# Side-chain replacements in a minibinder against phosphoenolpyruvate–glycerone phosphotransferase

A single helical glutamate of phosphoenolpyruvate–glycerone phosphotransferase met four side chains of the starting minibinder, two charged and two nonpolar. More acidic residues surrounded it, and a patch of methionine, isoleucine and threonine lay alongside. All structures and binding effects described here were computed rather than measured.

Target sequence: MIGLLIVSHSGQAAAGIREIAMEMGGDEETIAAVGGDPDGGIGTSIDEIQAALSDLLEATDGVVVLVDLGSAVMNAETAIEMVEADTDAEIEIADAPIVEGALNAAASATSPKATVESVRESAEEARDISKL

Starting binder: SKERRRRMLKYVIEILEAGKADDEEKKEELIEEAKKVSDNPEYIKFLEKIAEFPDDRSKFDPNEMKTIDFALKEAKQ

The predicted pose of the binder on its target:
């Protein structure tokens, strides 16, 4: 079972992407979204990412992370290192478009043979999707 | 990858040490090396701020301080 974490500077964006991803597969215990603050402000939090990773790992064997840009990537990398310091869990960031990558990742994670590597690779295949 | 993330955290510590030593050549060398690992301008700006203000915690936001504190903890192990 592979979890998915969606990290965006906008909490509303992360939540909306999570809704779409759950149509492809997974549920509230295997797909999480973090971002922003409670007042609708823009930003990310290492503490929120770390907590979401820990919660996902209670129900999963590893996590693939989708990020938007800028400091979200840096903060996700720090949070991953902090979690991996305390556990043997496998966590990777997919270098993928956040929406399309989340959809591909969620679909890929439904396979009983899914791994962090295979789900991350599926997310990254979204870089090549043509919409026209 | 885990290896790349670990290397990025090592730059945090190495640049902090070069900044405390006021070693301008080492600071410049380490920042140029870090640019080969990361295209993220926010990460590079963070490293440059560490190099300039190695002893001034008021220059860093809570996420930045958490990254510095974690990197220091890992370096002691």
């Amino acid at each position: 079972m592979i979890g998915l974490l969606i990290v965006s500077h906008s909490g509303q964006a992360a939540a909306g992407i999570r809704e779409i991803a759950m149509e492809m597969g997974g549920d509230e215990e295997t797909i999480a979204a973090v971002g922003g603050d409670p007042d609708g402000g823009i930003g990310t939090s290492i503490d929120e990412i770390q907590a979401a990773l820990s919660d996902l790992l209670e129900a999963t064997d590893g996590v693939v992370v989708l990020v938007d840009l800028g400091s979200a990537v840096m903060n996700a990398e720090t949070a991953i290192e902090m979690v991996e310091a305390d556990t043997d869990a496998e966590i990777e960031i997919a270098d993928a478009p956040i929406v399309e990558g989340a959809l591909n990742a969620a679909a890929s994670a439904t396979s009983p043979k899914a791994t962090v590597e295979s789900v991350r690779e599926s997310a990254e295949e979204a870089r090549d999707i043509s919409k026209l | 990858s885990k290896e790349r993330r670990r290397r990025m955290l090592k730059y945090v510590i190495e640049i902090l040490e070069a900044g405390k030593a006021d070693d301008e050549e080492k600071k410049e060398e380490l920042i140029e090396e870090a640019k080969k690992v990361s295209d993220n301008p926010e990460y590079i700006k963070f490293l440059e701020k560490i190099a300039e203000f190695p002893d001034d915690r008021s220059k860093f936001d809570p996420n930045e301080m958490k990254t510095i504190d974690f990197a220091l903890k890992e370096a002691k192990q």

That glutamate was E81. Binder helix 1 faced it and the target's E77, E84 and E92. Binder helix 3 covered target M74, while helix 4 ran from target I46 past T78 to M82 and A85. Each variant was built from, and compared with, the best design so far, called the incumbent. Replacements always refer to the binder.

## N40S

With N40S, predicted binding was essentially unchanged, and the starting design remained the incumbent. The loop asparagine had hydrogen-bonded to the backbone of target G70, whereas the shorter serine made no lasting contact. That bond therefore appeared dispensable.

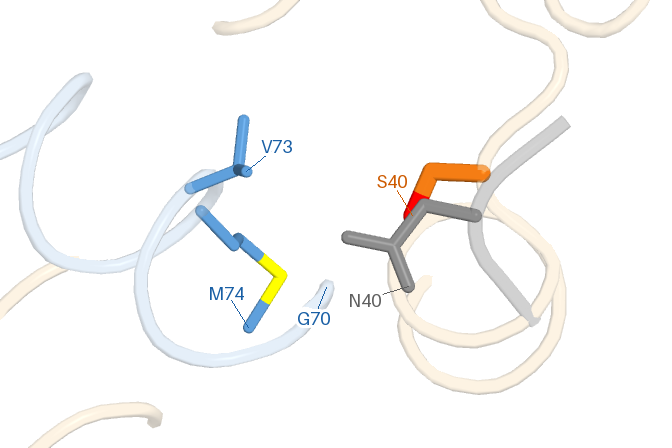
N40S near target G70, V73 and M74, with the old side chain in gray, the new in orange and target residues in blue. In every panel, a dashed line is a polar contact in that particular model; the description keeps to bonds found in a majority of the models.

## M8R and F70N

Combining M8R and F70N reduced predicted binding. In helix 1, R8 added a salt bridge to target E77. In helix 4, however, F70 had covered target E81, M82 and A85, and asparagine reached only M82. Binder R5 also lost its bridge to E81. The lost aromatic surface may have outweighed the new charge pair, although neither replacement was tested alone.

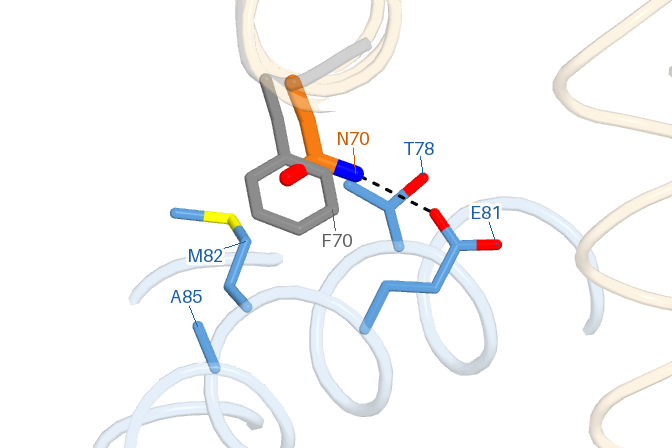
F70N beside target T78, E81, M82 and A85.

## R6Q and L9K

R6Q with L9K left predicted binding about the same, and neither was retained. Glutamine gave up the salt bridge from position 6 to target E81, while K9 formed one and kept leucine's packing there. Binder R5 lost its own bridge to E81, so helix 1 seemed mainly to have rearranged its charge pairing.

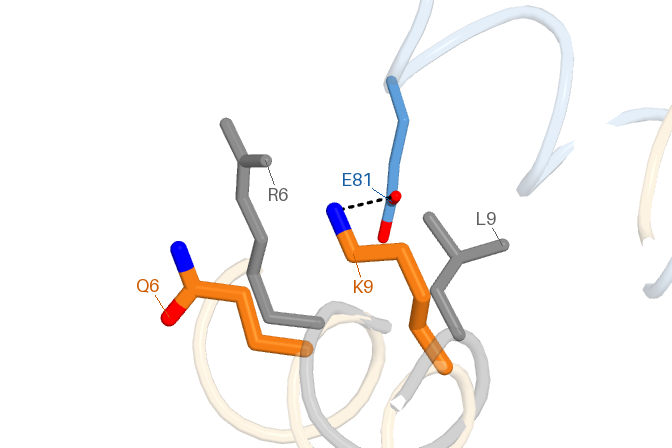
R6Q and L9K around target E81.

## R5N

Predicted binding fell with R5N. This helix 1 arginine had lain against target E77, I80 and E81, formed salt bridges with E81, E84 and E92, and hydrogen-bonded to the I91 backbone. Asparagine, short and neutral, retained only the packing against E81. New bridges from binder K2 to target D88 and binder R4 to target E92 apparently did not compensate.

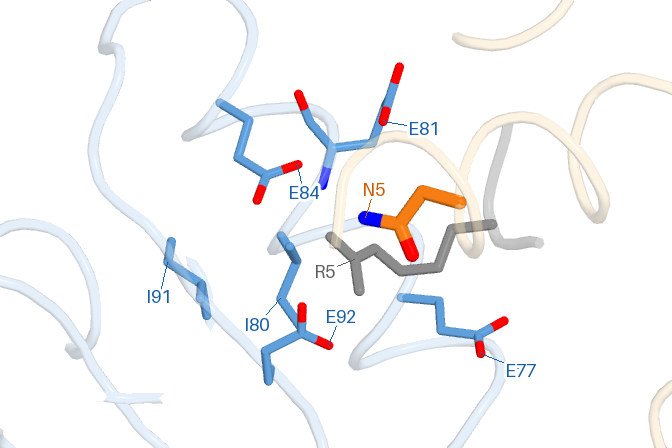
R5N among target E77, I80, E81, E84, I91 and E92.

## N40H and F70T

The variant carrying N40H and F70T showed greatly reduced predicted binding. It could not be placed reliably on the target, so its contacts were unknown. Threonine offers much less surface than phenylalanine for covering target M82 and its neighbours, and histidine might fit poorly beside target G70, but the two effects could not be separated.

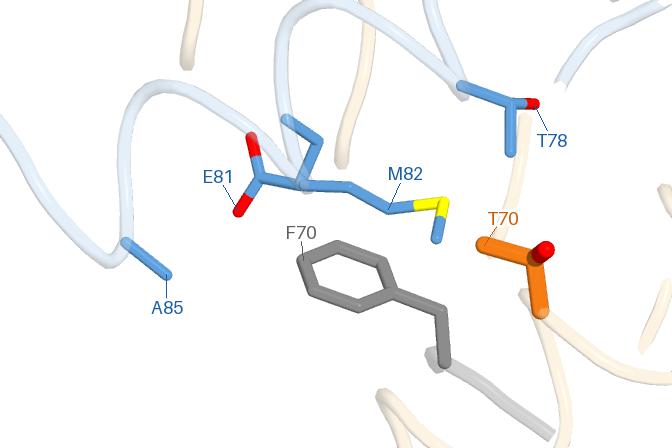
F70T with target T78, E81, M82 and A85.

## T67I

T67I improved predicted binding and became the incumbent. In helix 4, threonine had both touched and hydrogen-bonded to target T78. Isoleucine surrendered the bond, kept the packing and also reached target I46. Both side chains branch at the β-carbon, but isoleucine is larger and wholly nonpolar, which probably suited this hydrophobic patch. The gain came despite lost packing of binder M8 and Y43 against target E77 and M74, respectively.

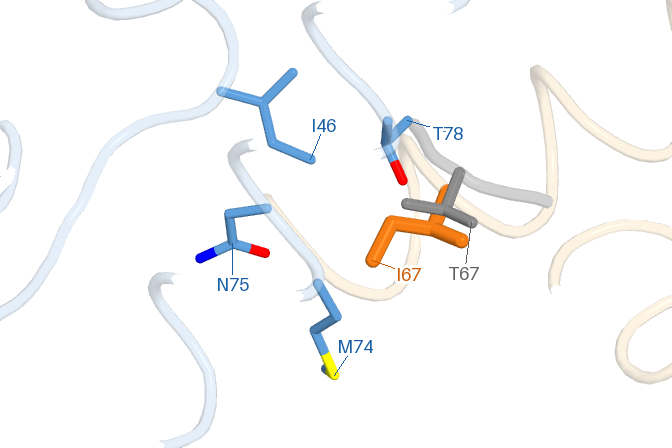
T67I among target I46, M74, N75 and T78.

## R5N in the I67 background

Repeated on the new incumbent, R5N sharply reduced predicted binding. Asparagine touched only target E77, and the bridges to E81, E84 and E92 disappeared. Binder N40 and E42 also lost their packing against target G70, suggesting a shift that extended well beyond helix 1.

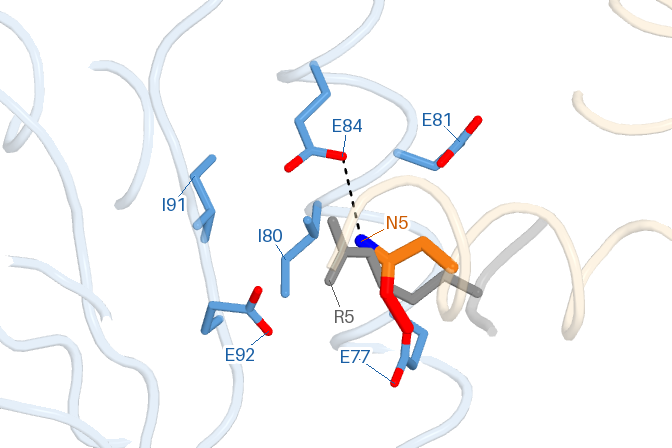
R5N with target E77, I80, E81, E84, I91 and E92.

## N63K and E64I

A large reduction in predicted binding followed N63K with E64I, and no dependable bound arrangement emerged. In helix 4, N63 had hydrogen-bonded to the backbone of target T44 and I46 while nestling against I46 and N75. Binder E64 had no persistent contact. Lysine's inability to mimic the compact amide was thus the likelier cause, though not an isolated one.

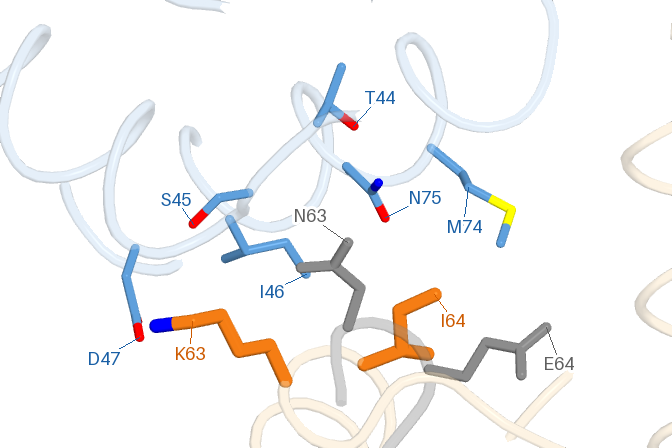
N63K and E64I, laid onto the earlier design's pose, near target T44, I46, D47 and N75.

## N63I

N63I alone greatly reduced predicted binding, again leaving the binder's placement uncertain. An isoleucine side chain cannot hydrogen-bond to the target backbone at T44 and I46. The residue that had helped one helical turn away, at position 67, probably left polar groups of this target loop without a partner.

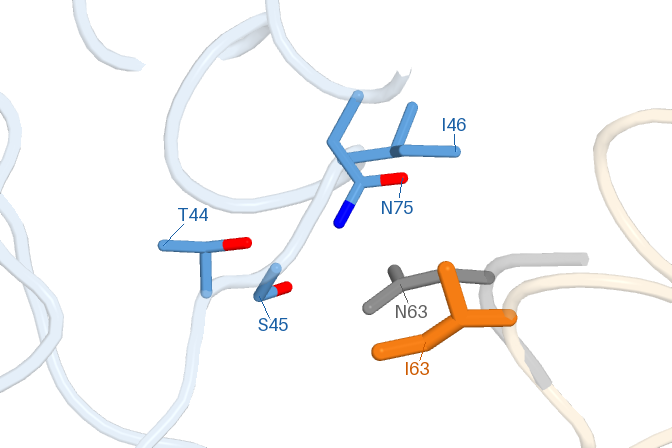
N63I beside target T44, S45, I46 and N75.

## K2I

Predicted binding dropped steeply with K2I. The lysine at the start of helix 1 had paired with target E84, whereas isoleucine only grazed E81, E84 and E92. A nonpolar group may be unwelcome among these carboxylates, but one lost bridge did not fully explain so large an effect.

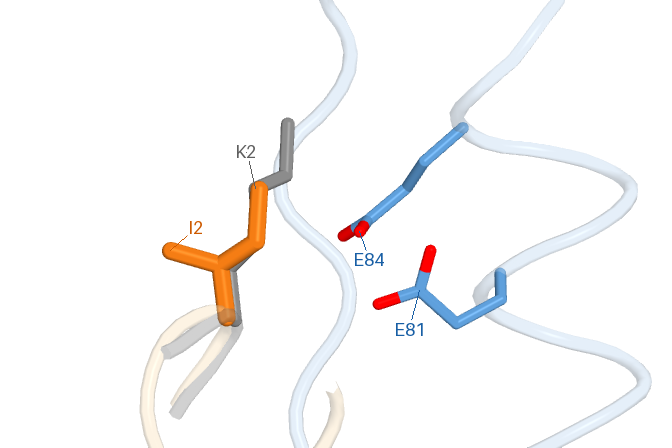
K2I near target E81 and E84.

## N40H and N63T

Together, N40H and N63T strongly reduced predicted binding and yielded no trustworthy model of the complex. Threonine is polar, but may be too short to reproduce asparagine's bonds to the backbone of target T44 and I46. Histidine, replacing the binder's contact with target G70, could also have contributed.

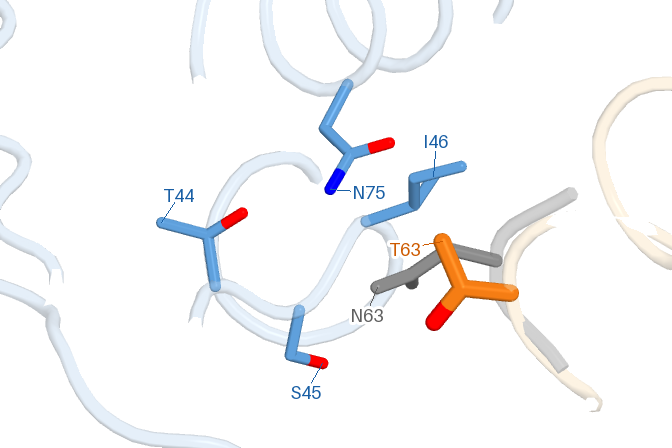
N63T beside target T44, S45, I46 and N75.

## I67Y and F70L

The helix 4 pair I67Y and F70L greatly reduced predicted binding. Tyrosine lay against target M74 and T78 but no longer against I46, while leucine kept phenylalanine's partners, target E81 and M82. Binder E74 came close to the like-charged target E81, and binder K2 lost its salt bridge. The altered side-chain shapes may have seated the helix less favorably.

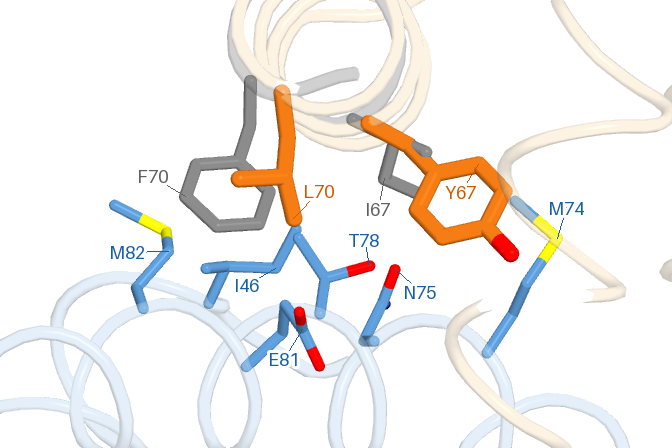
I67Y and F70L with target I46, M74, T78, E81 and M82.

## R5K

With R5K, predicted binding was much reduced. Lysine still touched target I80 and E81 and bonded to the I91 backbone, but of three salt bridges it kept only that to E84. Binder K2 and R6 lost their bridges too. Positive charge alone seemed insufficient, perhaps because one ammonium group cannot span several carboxylates as a broad guanidinium can.

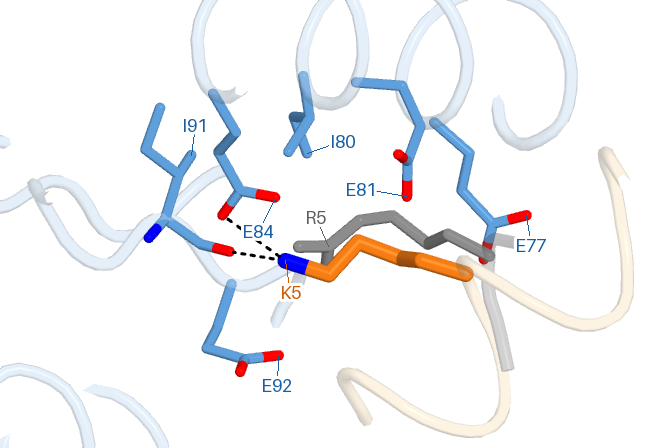
R5K among target E77, I80, E81, E84, I91 and E92.

## S1R and R5L

Pairing S1R with R5L caused a large reduction in predicted binding. The terminal arginine exchanged serine's backbone hydrogen bond to target E92 for a salt bridge. Leucine rested against target E77 and E81 but could not pair with their charges, and binder N40 lost contact with target G70. An arginine at the terminus apparently could not stand in for one at position 5.

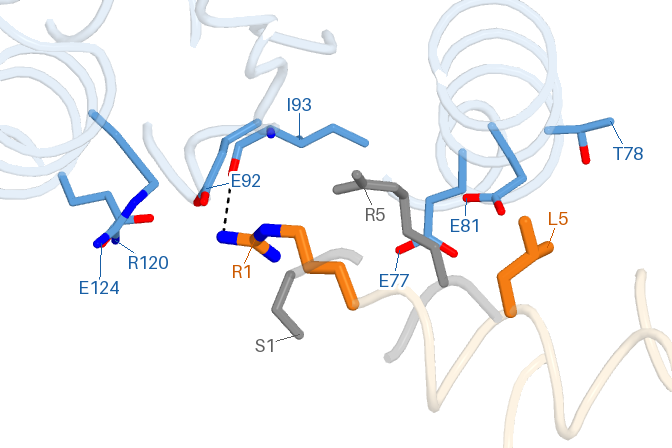
S1R and R5L near target E77, T78, E81 and E92.

## M8S and N40Y

Predicted binding was far lower with M8S and N40Y. Serine, like the incumbent's methionine, merely brushed target E77. Tyrosine stayed against target G70 without the backbone hydrogen bond, and binder S1, R6 and E42 each lost a contact. Since N40S had shed that bond harmlessly, tyrosine's bulk or serine's weaker preference for helices offered likelier explanations.

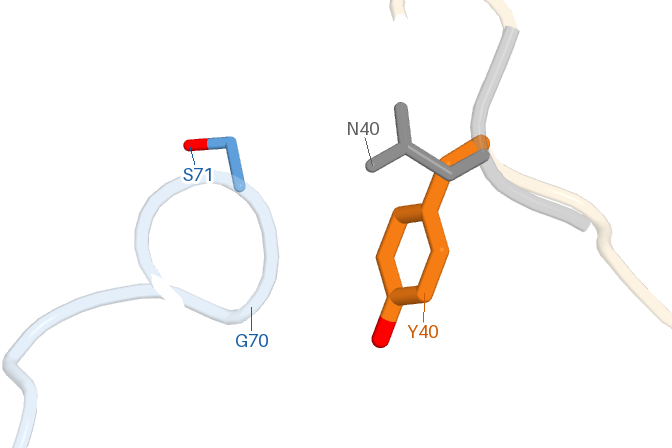
N40Y near target G70 and S71, with the old binder laid onto the new pose.

## K2N and R5F

K2N with R5F made no appreciable difference to predicted binding, and the incumbent stayed. Both positions lost their salt bridges. Instead, N2 hydrogen-bonded to target E77 and F5 lay across target E77, T78 and E81, while binder Y43 gained contacts with target M74 and E77. A flat ring supported by new hydrogen bonds may have provided another way to cover this surface, although R5F was never examined alone.

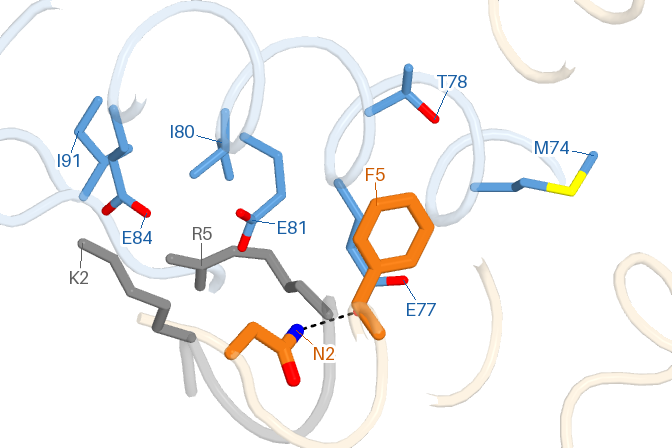
K2N and R5F with target M74, E77, T78, E81 and E84.

## R6Q and Y11I

Predicted binding improved with R6Q and Y11I, and both were carried forward in the new incumbent. Glutamine gave up the salt bridge to target E81, and position 11 had no sustained target contact before or after. Elsewhere, binder M8 regained target E77 and binder Y43 regained target M74. The benefit may therefore have been indirect, through the seating of helix 1, and could not be assigned to either replacement.

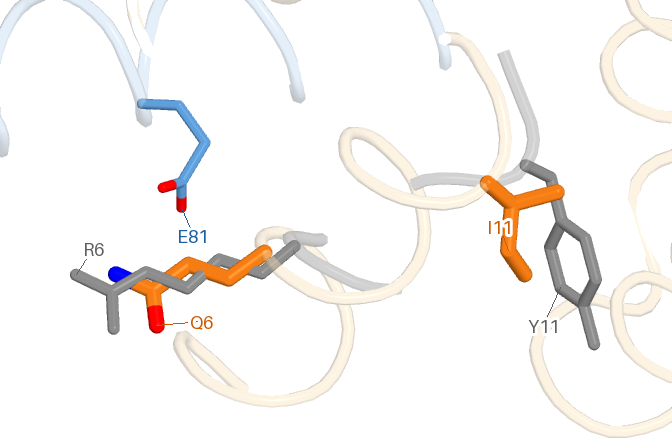
R6Q and Y11I with target E81.

## K2R

K2R left predicted binding effectively unchanged and was not adopted. In this incumbent, K2 only skimmed the acidic patch. Arginine bridged to target E81 and E84, and also lay against E84 and bonded to its backbone. Such exposed interactions may have barely repaid the cost of shedding water and immobilizing a flexible side chain.

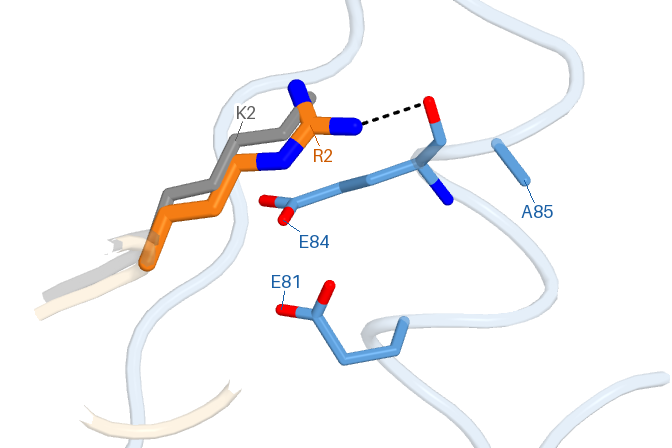
K2R beside target E81, E84 and A85.

## E42L and F46W

In helix 3, E42L with F46W severely reduced predicted binding. Each position kept its partner, target S71 for 42 and target M74 for 46. Farther away, binder R5 traded its bridge to target E92 for one to E77, and binder M8 lost its packing there. The larger indole might have shifted the binder, but the contacts did not account for the size of the loss.

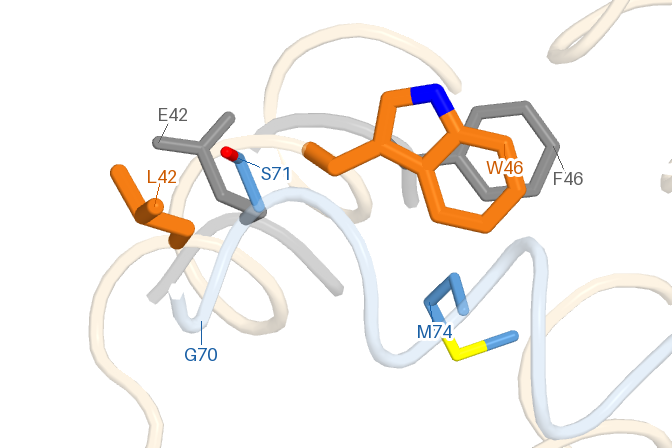
E42L and F46W near target G70, S71 and M74.

## The resulting design

The best design overall carried R6Q, Y11I and T67I. Its predicted binding was improved over the start, and its interface was modelled with confidence.

Final binder: SKERRQRMLKIVIEILEAGKADDEEKKEELIEEAKKVSDNPEYIKFLEKIAEFPDDRSKFDPNEMKIIDFALKEAKQ

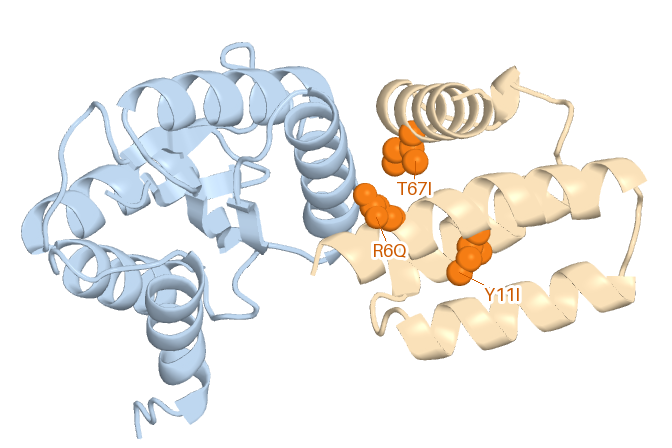
The final complex, with the target in pale blue, the binder in pale orange and the side chains from R6Q, Y11I and T67I as orange spheres.

## What the predictions favored

Along binder helix 4, the predictions favored asparagine at 63 for the backbone of target T44 and I46, isoleucine at 67 against target I46, M74 and T78, and phenylalanine at 70 over target E81 and M82. Position 70 was only ever changed in pairs, so its preference was less certain. Binder K66 and R4 bridged to target D47 and E77, respectively, but were never varied.

Against the acidic patch, the favored residue was arginine at binder position 5, which reached three glutamates at once. Only phenylalanine, accompanied by N2, matched it. Position 2 did best with a polar or positive side chain, and Q6 with I11 was preferred to the original pair. Binder Y43 and F46 supplied aromatic cover for target M74, and position 40 accepted the small polar residues asparagine and serine.

The predictions argued against replacing binder N63, placing asparagine or lysine at 5, or placing isoleucine at 2. Paired replacements also cautioned against leucine at 5, smaller residues at 70 and bulkier rings at 40, 46 or 67. Although the site was acidic, adding salt bridges did not by itself improve predicted binding, whereas a well-fitted nonpolar side chain beside the backbone-binding asparagine did.